Mutational analysis of a minibinder against RsbR

The binder covers a helical surface of RsbR, a positive regulator of sigma-B from Bacillales, where alanine, leucine, valine and methionine side chains lie among glutamates and lysines. All structures and binding effects described here are computed predictions, and none has been measured.

Target sequence: MKSVVLQHLKDNKSLYIEEWRKSLEQHEFTKQGSTFSSKDMQQEMKDEFISVVFQSIELSIEENRDAMHRFANRLIYNGWAFSEFIRSLQALRRVVLHDVSANFTKEEFVDVSVVFEDWLDEQITRLAEEFSKIQDEVMTMQKTAMKELSAPLIPVFDKISVMPIVGTIDTKRAAQIMENLLEGIIEHRAQVVLIDITGVPVVDTMVAHHIIKASEAVRLVGAECLLVGIRPEIAQTIVNLGIDLDAITTKSTLKKGIEAALELTNRTIETNEQMQSNGGLKR

Starting binder sequence: SRERRRRRRFLREIQRQIREEGEDGAELMVFAMVYVLPPGSPEEYSEALDRDELRRLRRVVERARRSGLSESPRVQRRLEEFIEALDEALARR

The binder has 93 residues, so all higher residue numbers belong to the target. Initially, the binder's first helix lies against target E216, L220 and V221, its second crosses M178, L182 and A217, and a loop reaches K172 and E179. Each design is compared with its parent, the best design up to that point.

M29L is flagged for a possible loss of predicted affinity. In the parent, binder M29 rests against target E216 and A217, whereas the variant cannot be placed reliably on the target. Branched leucine may fit this spot less well than flexible methionine. M29 is retained.

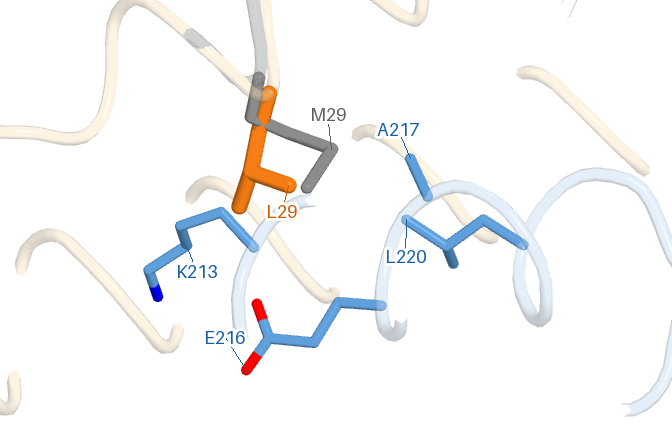
M29L beside target K213, E216, A217 and L220, with the old side chain gray, the new one orange and target residues blue. In every panel, a dashed line is a polar contact in that particular model; the description keeps to bonds found in a majority of the models.

Against the target, Y35V is predicted to perform far better than the parent. The tyrosine, on the binder's second helix, contacts target E179, L182 and E183 and hydrogen-bonds to E183. Valine keeps only E179 and L182, but binder L28 now reaches target M178 and binder V36 reaches I186, while M29 leaves E216. The smaller side chain plausibly lets the helix settle onto the nonpolar surface. This design becomes the parent.

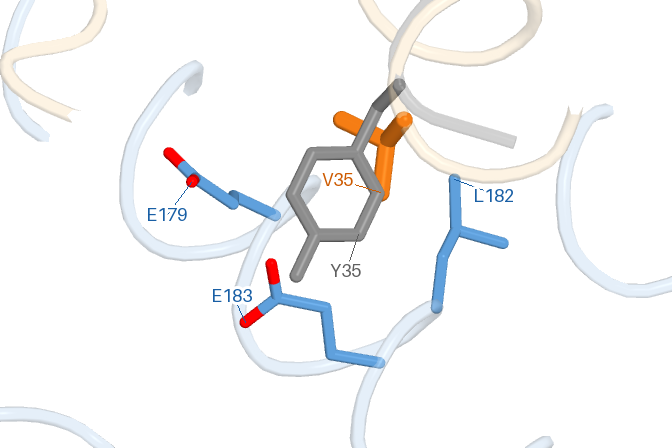
Y35V beside target E179, L182 and E183.

Q15R/S72R likely binds more tightly than the parent, according to the prediction. Binder position 15 makes no lasting target contact with either side chain. In the loop, S72 only grazes target E179, whereas R72 forms salt bridges with E179 and E183 and a hydrogen bond with N180. Binder M29 also gains contact with target E216 and L220. Arginine's reach into the acidic patch is a possible explanation, although the mutations are not tested separately. Both are carried forward.

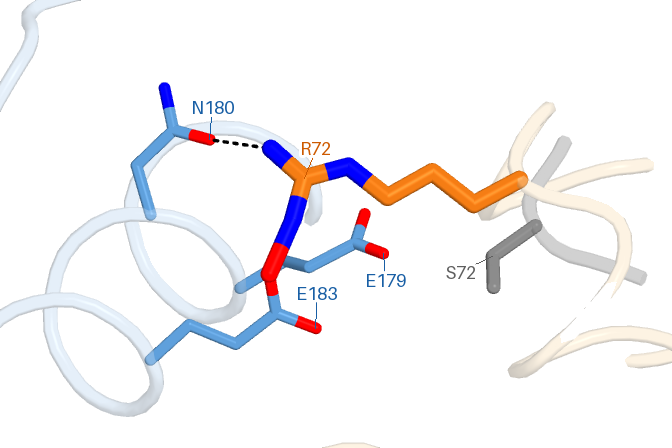
S72R beside target E179, N180 and E183.

E21Y/L69A is flagged for a possible large drop in predicted affinity. Binder E21 gives up its salt bridge with target K213, and the tyrosine lies against H209 and K213 instead. The hydrogen bond from binder Q17 to K213 also disappears. In the loop, alanine scarcely reaches target A175, which leucine covers. Lost charge pairing and lost packing could each contribute, and the parent is kept.

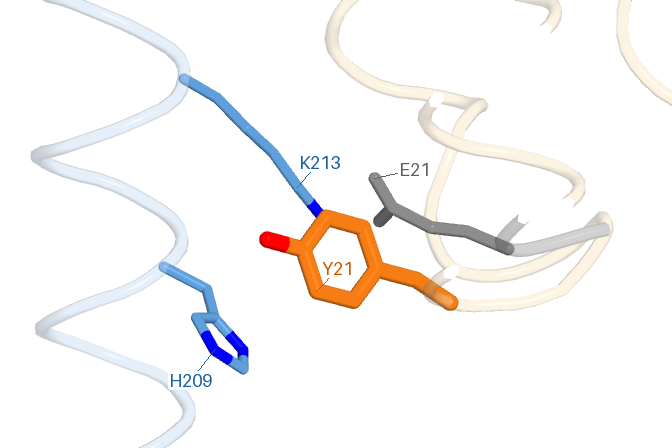
E21Y beside target H209 and K213.

F10I/R72P performs far worse than the parent in the prediction and yields no dependable binding arrangement. In the parent, binder F10 sits against target L220 and V221, while R72 engages the acidic patch. Isoleucine lacks the broad aromatic face, and proline removes the charge and constrains the loop, so either could be responsible. Neither is adopted.

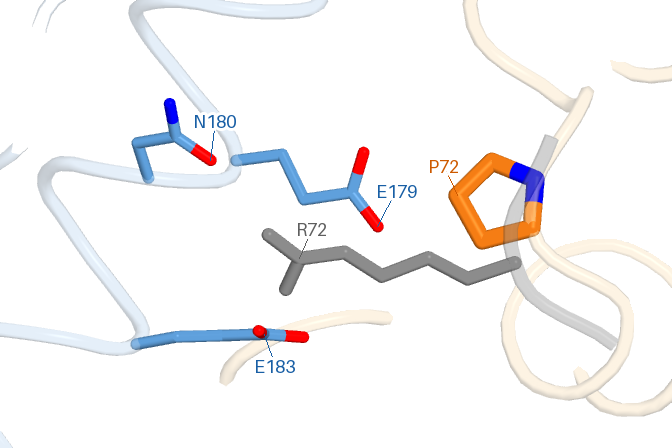
R72P laid onto the parent's pose, beside target E179, N180 and E183.

F31I is expected to bind about as well as the parent. Binder F31 touches target A175 and E179, and isoleucine retains only E179. Binder L69 gains contact with target T171 and K172, while M29 loses E216 and L220. The ring appears dispensable, but its removal offers no clear advantage and F31 stays.

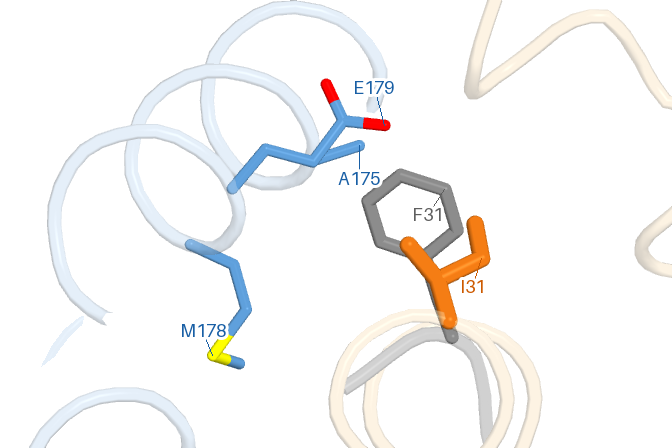
F31I beside target A175, M178 and E179.

For Q17D/R72V, the prediction flags a possible large affinity loss. Binder Q17 hydrogen-bonds to both target K213 and E216. Aspartate forms a salt bridge with the lysine but brings negative charge close to the glutamate, so a neutral amide may suit this mixed pair better. Valine at binder position 72 barely reaches E179 and loses the arginine's salt bridges and hydrogen bond. The two effects cannot be separated, and the design is set aside.

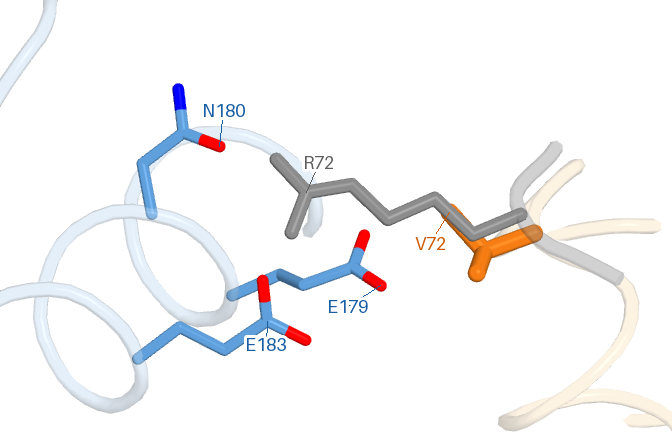
R72V beside target E179, N180 and E183.

Against the target, E13K is predicted to fare worse than the parent. Binder E13 lies on target L220, close to the like-charged E216. Lysine keeps the L220 contact and removes the apparent repulsion, yet forms no salt bridge. Binder R9 loses its hydrogen bond to the L220 backbone, and M29 also leaves L220. Disturbance of these neighbors may outweigh any electrostatic benefit. E13 is retained.

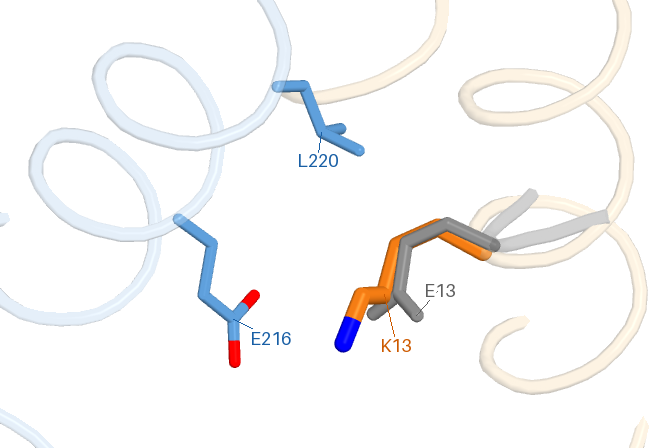
E13K beside target E216 and L220.

L28K/V35A is expected to bind far more loosely than the parent, and no reliable complex emerges. Binder L28 normally sits among target A174, A175, H210 and K213, where a lysine could be repelled by K213. Alanine may also be too small to replace binder V35 against target E179 and E183. Both explanations are tentative, and the parent is unchanged.

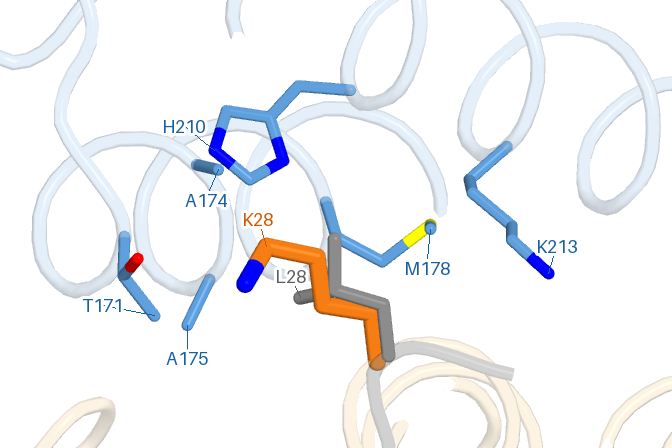
L28K laid onto the parent's pose, beside target A174, A175, M178, H210 and K213.

L28E/L69V is flagged as possibly neutral for predicted affinity. Binder E28 leaves target A174 and A175 but stays against H210 and K213 and hydrogen-bonds to H209 and H210. V69 makes only glancing contact with A175, less than leucine does. New polar bonds may offset the reduced packing, which suggests that position 28 need not be hydrophobic. Neither mutation is kept.

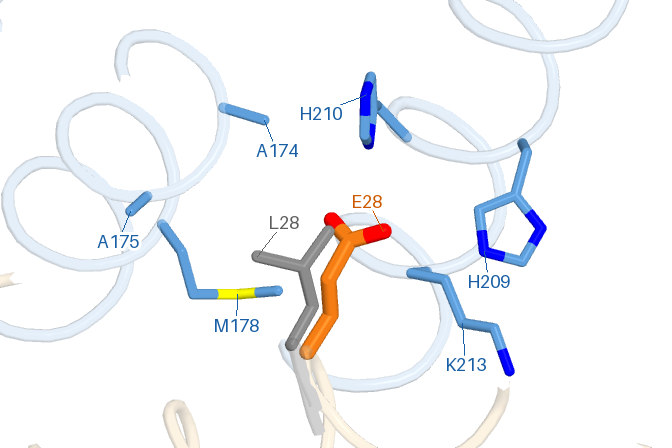
L28E beside target A174, A175, H209, H210 and K213.

D24E performs on par with the parent in the prediction. Neither acid at this position on the binder's second helix contacts the target consistently, and the charge is conserved, which probably accounts for the similar result. D24 stays.

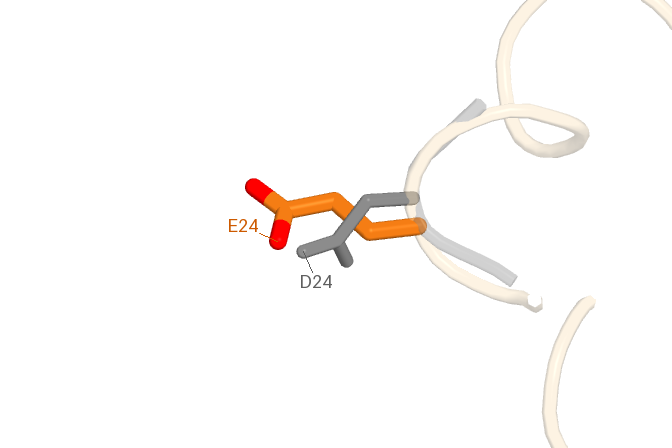
D24E, with no target residue close enough to be drawn.

R16W/F31Y likely binds far more loosely than the parent, according to the prediction. On the binder's first helix, R16 only brushes target E216, and tryptophan finds no lasting contact. On the second, tyrosine loses the phenylalanine's contact with target A175 and hardly reaches E179. Binder M29 leaves E216 and L220, but it also does so in the tolerated F31I, so the contacts do not fully explain the drop. The added hydroxyl or the lost positive charge could be responsible, and neither mutation is adopted.

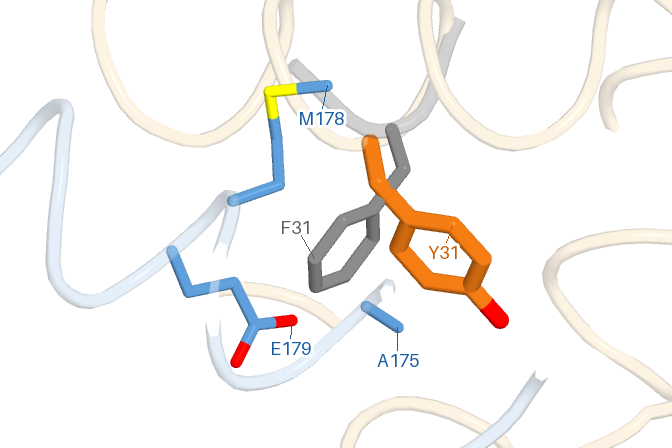
F31Y beside target A175, M178 and E179.

L49F/F82L is flagged as possibly leaving computed affinity unchanged. The binder positions, in a loop and the fifth helix respectively, make no sustained target contact before or after mutation. Added contacts from binder V35 to target L182 and from R72 to E183 bring no evident gain, and the parent is retained.

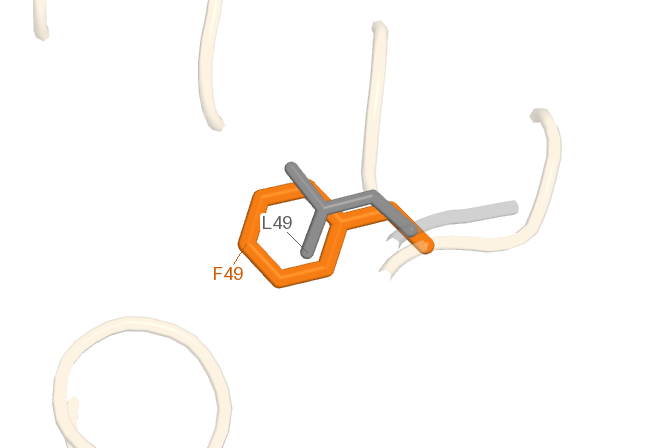
L49F, with no target residue close enough to be drawn.

Against the target, E13S is predicted to perform about as well as the parent. Serine replaces the like-charge approach to target E216 with a hydrogen bond but gives up contact with L220. Binder M29 also leaves L220, and R72 loses its hydrogen bond to N180. Gains and losses may cancel. Together with E13K, this suggests that removing the negative charge is not enough to help, and E13 remains.

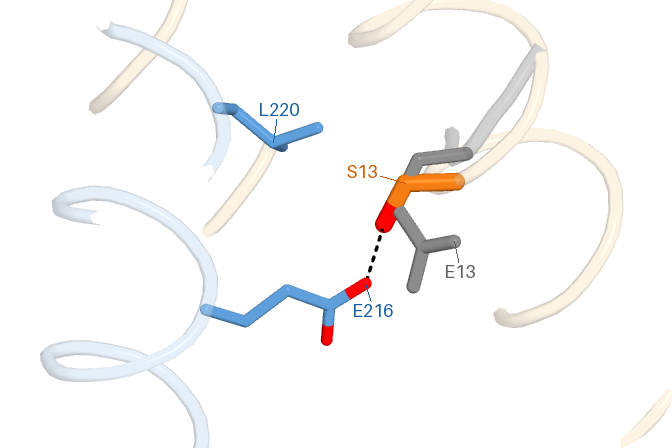
E13S beside target E216 and L220.

R6L/S67E is expected to bind more tightly than the parent. On the binder's first helix, R6 rests against target V221 and hydrogen-bonds to its backbone, whereas leucine only skims L220 and V221. Position 67, on the fourth helix, has no persistent target contact as serine or glutamate. Binder R72 gains packing against target E183, but the contacts offer no clear reason for the improvement, and neither mutation can be credited alone. Both are kept.

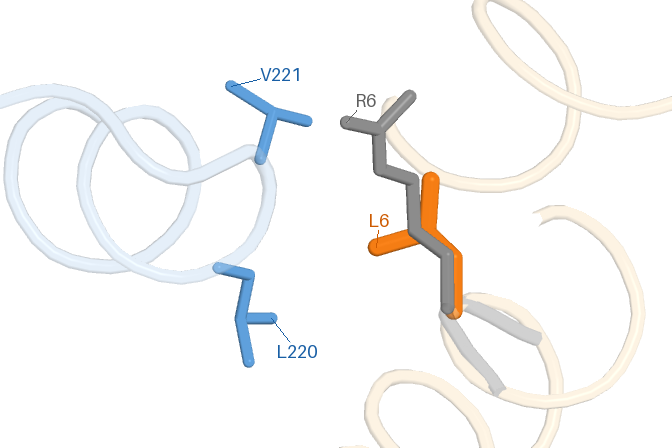
R6L beside target L220 and V221.

The best design overall is R6L/Q15R/Y35V/S67E/S72R, which is predicted to perform far better than the starting binder and has a confidently modeled interface.

Final binder sequence: SRERRLRRRFLREIRRQIREEGEDGAELMVFAMVVVLPPGSPEEYSEALDRDELRRLRRVVERARREGLSERPRVQRRLEEFIEALDEALARR

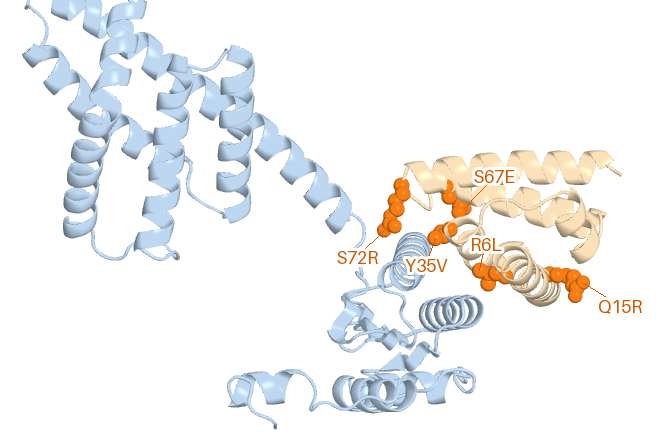
The final complex, with the target pale blue, the binder pale orange and side chains that differ from the start shown as orange spheres.

The predictions favor a binder that covers target M178, L182, I186, A217, L220 and V221 with nonpolar side chains, here F10, M29, A32 and V36. Compact valine in place of tyrosine at binder position 35 gives the clearest single gain. Around this core, the favored designs complement the target's charges, with R72 reaching E179 and E183, E21 pairing with K213, and neutral Q17 bridging K213 and E216. Binder position 28 appears to accept leucine or glutamate, position 31 phenylalanine or isoleucine, and position 13 glutamate or serine. The predictions disfavor M29L and E13K individually. They strongly disfavor E21Y/L69A, F10I/R72P, Q17D/R72V, L28K/V35A and R16W/F31Y, although those penalties can be assigned only to the pairs.